Engineer: The target is PTS sugar transporter subunit IIA from an Elusimicrobiota bacterium.

Target sequence: MSQRTNPALAELLVPAAVACDLKASDKDGVLAELCGLAAFAGLVKESGAPLQAVRQREAQGSTGCGSGVAVPHARLAGLDRTAVAVGLSRAGVEFGSVDREPVHIFFLLLGPAGSPEAYLKALSQVARLVKETDFRKALRACASPAEVVALIRSHAV

Starting minibinder: MIIKVHYESDGLELDLEFDKDTKLLYAIVRRNGEERKYVINLKDFPFNYDDSDMLIIFAFFYAL

Folding the sequences together gives this model.
């Protein structure tokens, strides 16, 4: 049976990997909470190796790309599929963002080390969605993981 | 030093060149026979990015 080689963002996202009110109040706490979501959802075997990889990447420069958005990301050895987690912070977190504003919307992306195409597709889809002001407003207004997933599915290809 | 990135999916083609000395990101976006060129100034962004994934994010976030 042939399987799609590059799943869309909407196909990668599950409600168990969504938190509508992150509890963390600082950058490292957010990274840990997001990796914990991915592990809870079964997208990675455990949160430790993903967290270490994401910490190492974030240390090279913030993934806070402006307008309250950050995209923490890393490529992992031993990961078979692209993993996506979404976190929302109502209070906002100081993340070293390029516009120096707090971050409220987090998309964690973890990709396989040796096969980047699906991972890069997910990255591009996230960036295209979160650049839009109406999407960011709608996303922050979501009250449940199911609402987040539905919103992304209605906008993503 | 110049970092070059090529990305292609769903009929969209993106070619990036990031000049680490000037901190300028040059992007060429092609879709449906159209080509658009962008220059994104990353001078005030956190530096030491060898991360081509972040360059793709910046291109889509700021150019498109």
């Amino acid at each position: 049976m042939s399987q799609r080689t590059n799943p869309a963002l909407a196909e990668l996202l599950v409600p168990a990997a969504v938190a509508c009110d992150l509890k963390a109040s600082d950058k490292d706490g957010v990274l840990a909470e997001l990796c914990g979501l991915a592990a809870f959802a079964g997208l990675v075997k455990e949160s430790g190796a993903p967290l270490q990889a994401v910490r190492q990447r974030e240390a090279q420069g913030s993934t806070g790309c402006g307008s309250g958005v950050a995209v923490p990301h890393a490529r992992l050895a031993g990961l078979d599929r692209t993993a996506v987690a979404v976190g929302l912070s109502r209070a906002g977190v100081e993340f070293g963002s390029v516009d120096r504003e707090p971050v409220h919307i987090f998309f964690l992306l973890l990709g396989p080390a040796g096969s980047p195409e699906a991972y890069l597709k997910a990255l591009s889809q996230v960036a295209r969605l979160v650049k839009e002001t109406d999407f960011r407003k709608a996303l922050r207004a979501c009250a449940s993981p199911a609402e987040v997933v539905a919103l992304i599915r209605s906008h993503a290809v | 030093m110049i970092i070059k990135v090529h990305y292609e999916s769903d009929g969209l083609e993106l070619d990036l060149e990031f000049d680490k000395d000037t901190k300028l990101l040059y992007a060429i976006v092609r879709r449906n026979g159209e080509e658009r060129k962008y220059v994104i100034n990353l001078k005030d962004f956190p530096f030491n990015y060898d991360d081509s994934d972040m360059l793709i994010i910046f291109a889509f976030f700021y150019a498109l």

Analyst: All structures and outcomes here are model predictions, not experimental measurements.

Engineer: The first trial puts tyrosine in place of Asp10 and methionine in place of Leu64, both in binder loops. What happens?

Analyst: The design is predicted to bind far worse. Originally, Asp10 forms a salt bridge with the target's Lys121, and the backbone of Leu64 hydrogen-bonds to the target's Lys131. The variant cannot be placed reliably. Losing the charge pair may matter, but the two changes can't be separated, and the starting design remains the baseline.

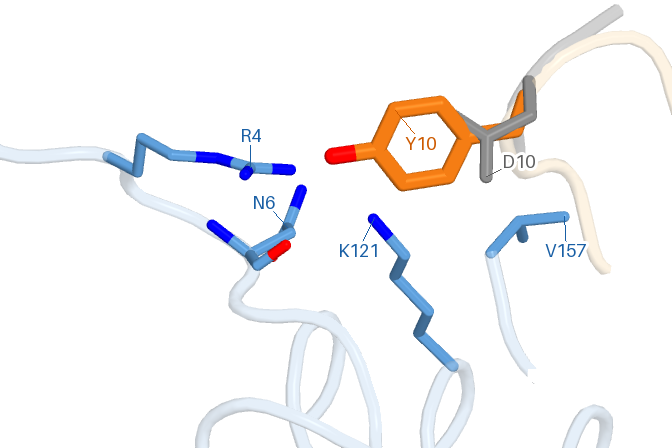
Tyrosine (orange) in place of Asp10 (gray), overlaid on the earlier pose, with target Arg4, Asn6, Lys121 and Val157 in blue. Each close-up shows one of several predicted models, with close polar atoms joined by dashes; some don't hold up in repeat predictions, and the text doesn't count them.

Engineer: What about glutamate in place of Leu64, the binder's last residue?

Analyst: It ranks worse. An acid might seem a good partner for the target's Lys131, which bonds to the backbone here, but no dependable pose emerges, so the contacts leave the drop unexplained.

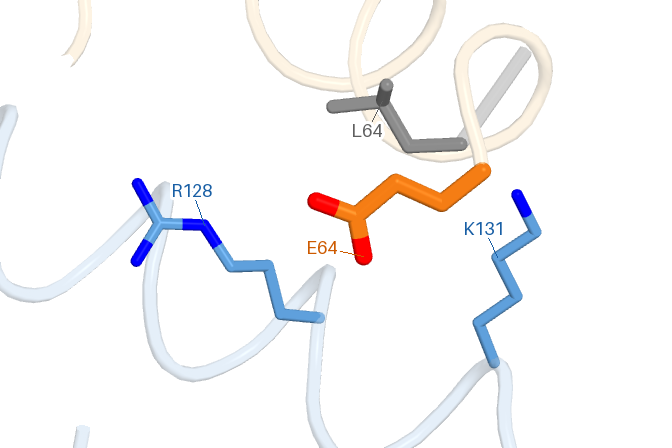
Glutamate in place of Leu64, with target Arg128 and Lys131.

Engineer: And leucine in place of Phe47, in a binder loop?

Analyst: That ranks about the same and isn't kept. Phenylalanine only grazes the target's Gln60, while leucine rests against its Gly61 and Ser62. Elsewhere, binder Tyr7 loses its packing with target Lys121, so the gain and loss may cancel.

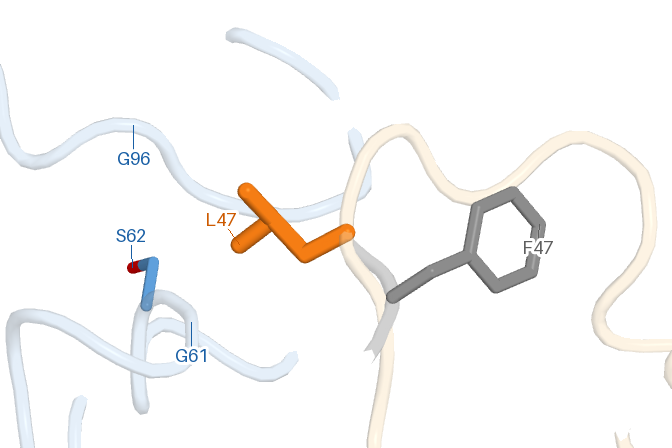
Leucine in place of Phe47, with target Gly61, Ser62 and Gly96.

Engineer: In the binder's helix, what comes of glutamine in place of Asp53 with leucine in place of Tyr62?

Analyst: By the model, binding is far less likely. Asp53 pairs with the target's Arg75, hydrogen-bonds to its Tyr119 and lies against its Leu123, while binder Tyr62 hydrogen-bonds to the backbone of target Cys65. The changes remove a charge and a hydroxyl, and either loss could be why the variant has no convincing placement.

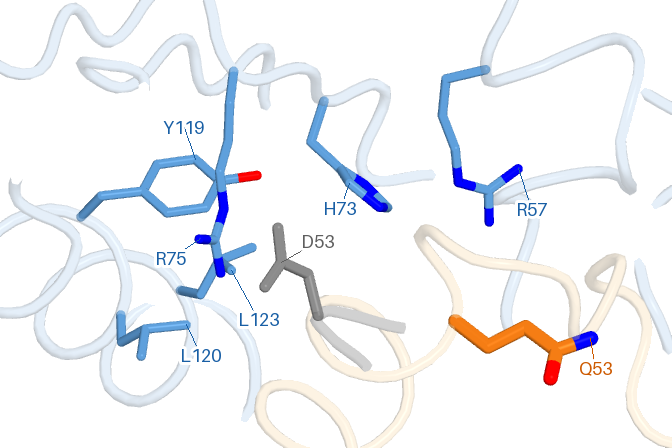
Glutamine in place of Asp53, overlaid on the earlier pose, with target His73, Arg75, Tyr119 and Leu123.

Engineer: How does histidine in place of Asp53 do on its own?

Analyst: Far worse in the ranking, with no trustworthy pose. This time binder position 53 is isolated. Histidine is bulkier and carries no negative charge, which suggests that the site around target Arg75 and Tyr119 prefers a compact carboxylate.

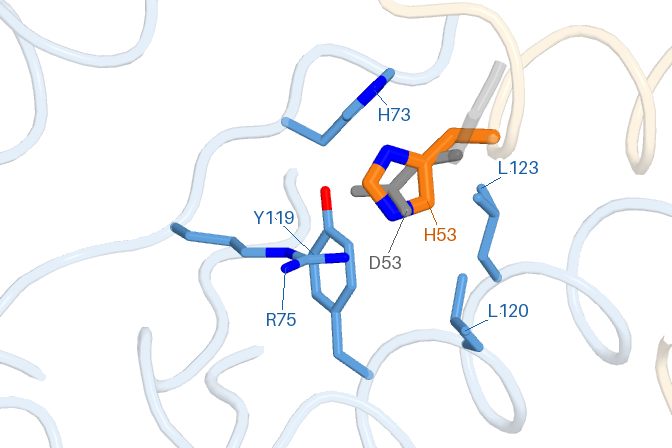
Histidine in place of Asp53, with target His73, Arg75, Tyr119 and Leu123.

Engineer: Further along that helix, what about tyrosine in place of Ile56?

Analyst: The modelled interaction gets much weaker. Isoleucine just brushes the target's Leu120, but light contact need not mean spare room. A large ring may crowd the helix against the target, though the variant's pose is too uncertain to confirm that.

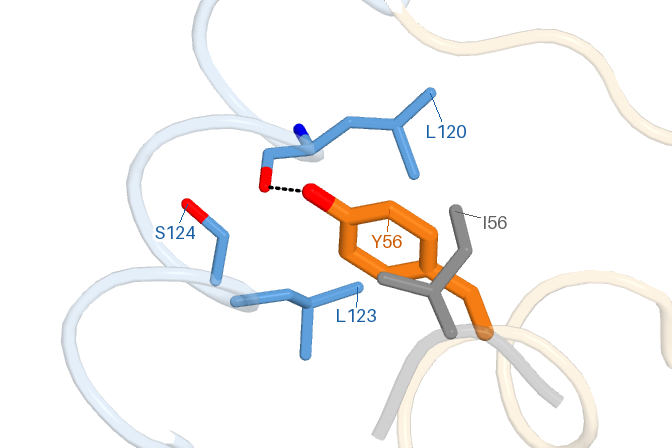
Tyrosine in place of Ile56, with target Leu120, Leu123 and Ser124.

Engineer: What about phenylalanine in place of Tyr7, on the binder's first strand, plus asparagine in place of Pro46, in a loop?

Analyst: This design is predicted to bind better and becomes the baseline. The ring at position 7 stays against target Leu120 and Ser124, giving up the hydrogen bond to Ser124 and the packing with Lys121. Asn46 only skims target Val98, where proline sits snugly. Meanwhile, binder Asp53 gains contact with target His73, and binder Phe61 with target Ser67. The helix may be settling better, but neither change can take the credit alone.

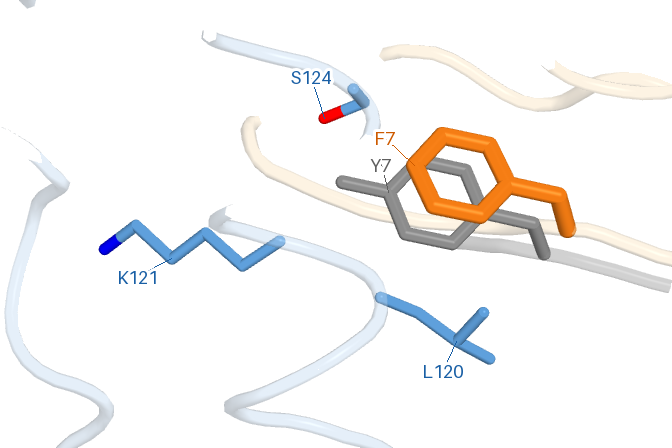
Phenylalanine in place of Tyr7, with target Leu120, Lys121 and Ser124.

Engineer: Next, the binder gets serine in place of Asp51, in a loop, and methionine in place of Phe61, in the helix. How does it compare?

Analyst: It ranks worse. Serine hydrogen-bonds to target Arg57, but lacks aspartate's salt bridge to it and the hydrogen bond to target His73. Methionine keeps the ring's contacts with target Cys65, Val130 and Lys131, trading Gly66 and Ser67 for Ala127. Binder Asn48 also lets go of target Gln60. Either change could be responsible.

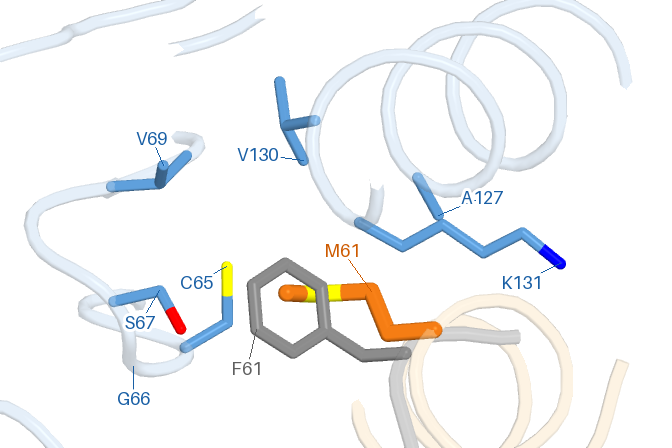
Methionine in place of Phe61, with target Cys65, Gly66, Ser67, Ala127, Val130 and Lys131.

Engineer: And tyrosine in place of Leu12, on the binder's second strand, with isoleucine in place of Phe47?

Analyst: Predicted binding is essentially unchanged, so the baseline stays. Tyr12 leans on target Arg128, which leucine hardly reaches, and Ile47 meets target Val98. Binder Asp10 gains a salt bridge to Arg128 too, but binder Asn48 loses its hold on target Gln60. New contacts don't necessarily add up to a better design.

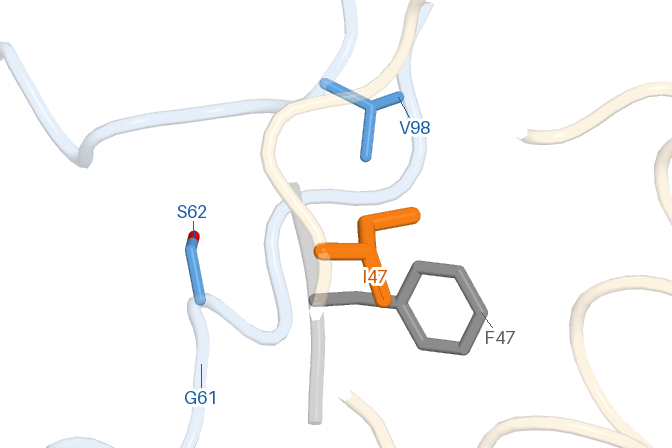
Isoleucine in place of Phe47, with target Gly61, Ser62 and Val98.

Engineer: What does glutamine in place of Phe7 do to the binder?

Analyst: It is predicted to bind far worse. The ring's packing against target Leu120 and Ser124 dwindles to glancing contact, and other packing goes too, including binder Ile56 against target Leu123. Since tyrosine and phenylalanine both sit well here, this patch probably favors an aromatic ring over a flexible polar chain.

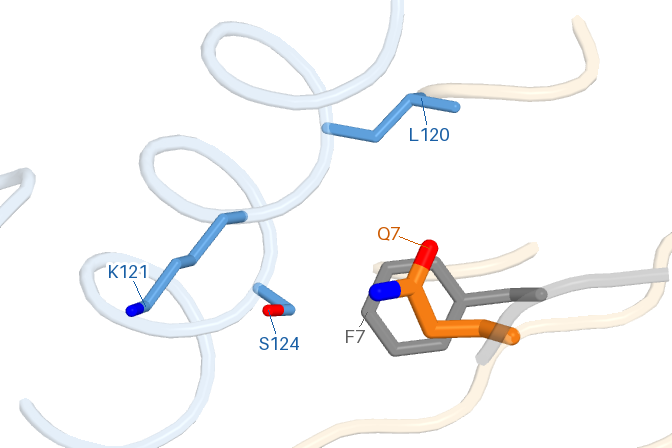
Glutamine in place of Phe7, with target Leu120, Lys121 and Ser124.

Engineer: How about tyrosine in place of Phe45, in a binder loop?

Analyst: The modelled interaction becomes far weaker. The ring still lies against target Val98 and even adds a hydrogen bond to the backbone of target Ser62, while binder Phe61 loses target Ser67. Stripping water from the hydroxyl may cost more than the bond returns, but the contacts don't explain so large a drop.

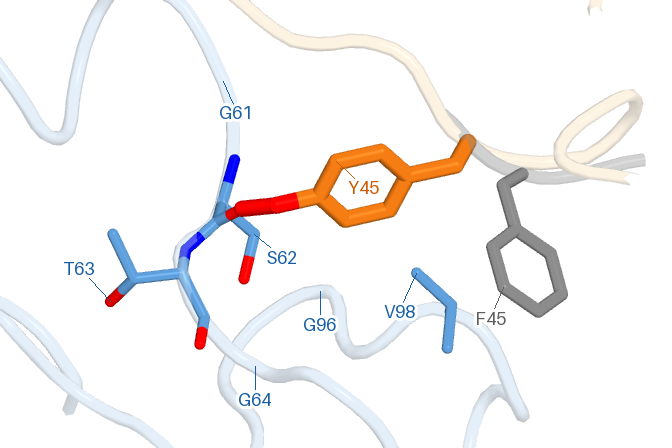
Tyrosine in place of Phe45, with target Gly61, Ser62, Thr63 and Val98.

Engineer: Next door in the binder, what about tryptophan in place of Asp44?

Analyst: That design is less likely to bind, by the model. Aspartate sits at the fringe of target Val98, and tryptophan makes no lasting contact with the target. It presumably leaves a large hydrophobic group exposed for no return.

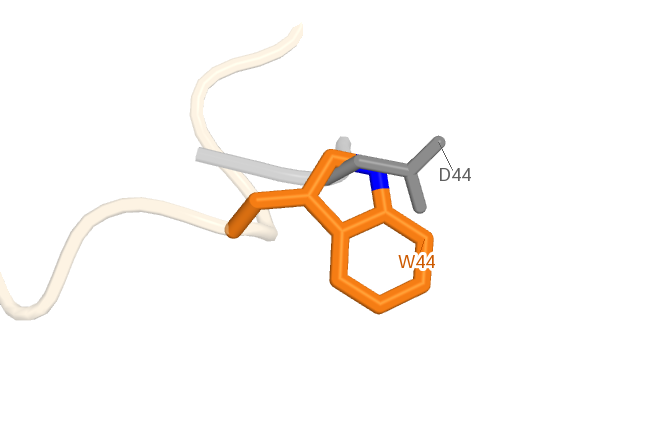
Tryptophan in place of Asp44, with no target residue near enough to draw.

Engineer: Back in the binder's helix, how does serine in place of Met54 fare with tryptophan in place of Phe60?

Analyst: The pair ranks far worse than the baseline and isn't kept. Met54 rests on target Thr63 and His73, and Phe60 on target Ser124, Ala127 and Arg128. Serine may leave a gap, or tryptophan may be too large, but the variant has no reliable pose and neither change can be singled out.

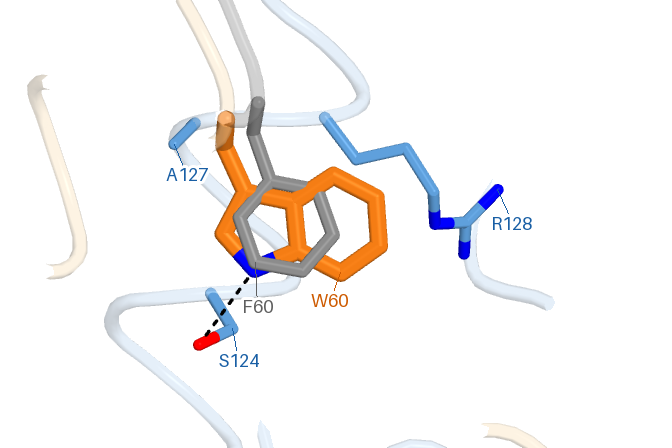
Tryptophan in place of Phe60, with target Ser124, Ala127 and Arg128.

Engineer: At the binder's C-terminus, what happens with proline in place of Leu64?

Analyst: It is predicted to bind far better, and Pro64 joins Phe7 and Asn46 in the baseline. Proline itself scarcely meets target Lys131, but the backbone hydrogen bond to that lysine passes from binder residue 64 to Ala63. Proline restricts the backbone in a way that leucine, methionine and glutamate cannot, so it may hold the chain end in a favorable shape.

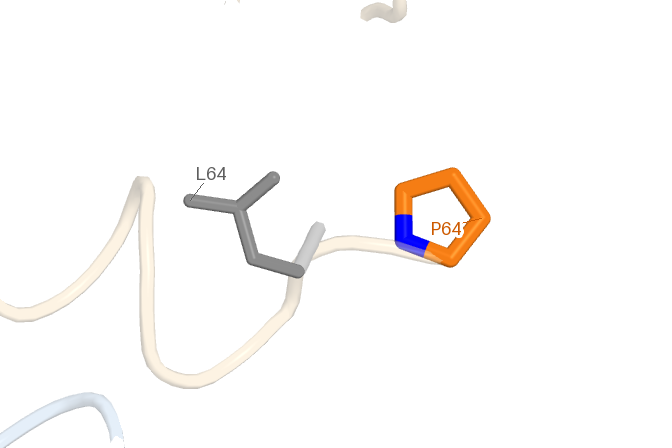
Proline in place of Leu64, with the old binder overlaid on the new pose and no target residue near enough to draw.

Engineer: What about glutamine in place of the binder's Phe45?

Analyst: It ranks worse. Glutamine still contacts target Val98, and binder Ser9 gains contact with target Lys121. A polar amide is probably a poorer partner for valine, and together with the tyrosine result this suggests that the position prefers a wholly nonpolar side chain.

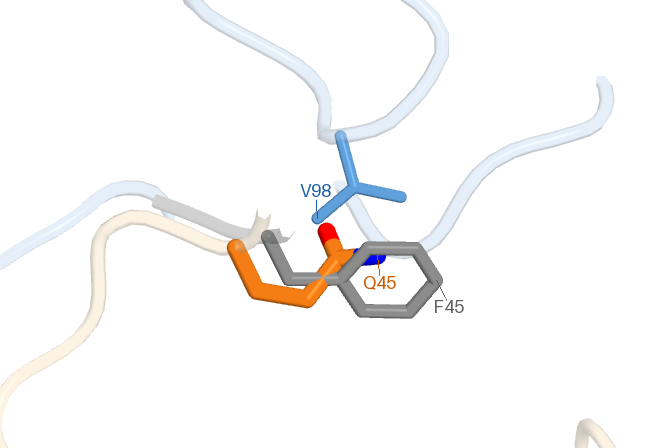
Glutamine in place of Phe45, with target Val98.

Engineer: And glutamine in place of Phe45 together with threonine in place of Asp51?

Analyst: By the model, that binder is far less likely to bind. Threonine loses the salt bridge to target Arg57 and the hydrogen bond to target His73, and the binder's helix sheds some packing. Glutamine alone costs less, so the extra drop points to the loss of Asp51.

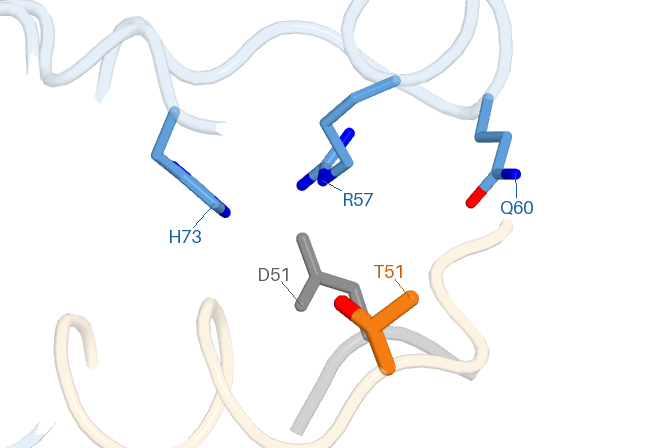
Threonine in place of Asp51, with target Arg57, Gln60 and His73.

Engineer: Which design ranks best overall?

Analyst: The one with phenylalanine in place of Tyr7, asparagine in place of Pro46 and proline in place of Leu64. It is predicted to bind far better than the start, with a confidently modelled interface.

Final sequence: MIIKVHFESDGLELDLEFDKDTKLLYAIVRRNGEERKYVINLKDFNFNYDDSDMLIIFAFFYAP

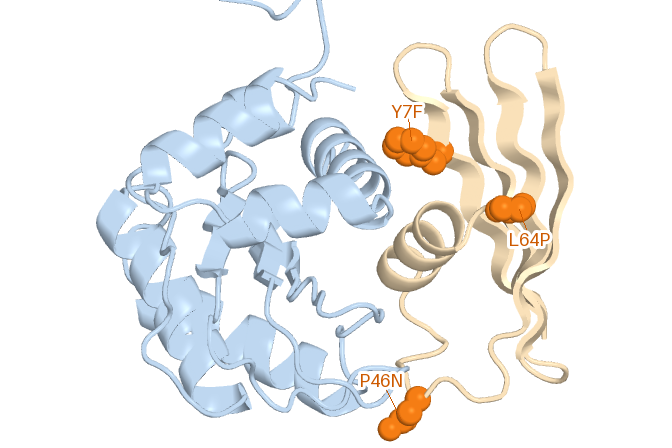
The final complex, with the target pale blue, the binder pale orange and the changed side chains as orange spheres.

Engineer: What does this target want from a binder?

Analyst: The predictions favor aspartates at binder positions 51 and 53, facing target Arg57 and Arg75. Beside them they favor a hydrophobic helix face, with binder Met54, Ile56, Ile57, Phe58, Phe60 and Phe61 covering the target around Cys65, Val71, Leu123 and Val130. They also favor an aromatic ring at binder position 7 against target Leu120, phenylalanine at 45 against target Val98, and a terminal proline, with the preceding backbone bonded to target Lys131. They disfavor removing either aspartate, adding polarity at 45, and placing large rings at 44 or 56.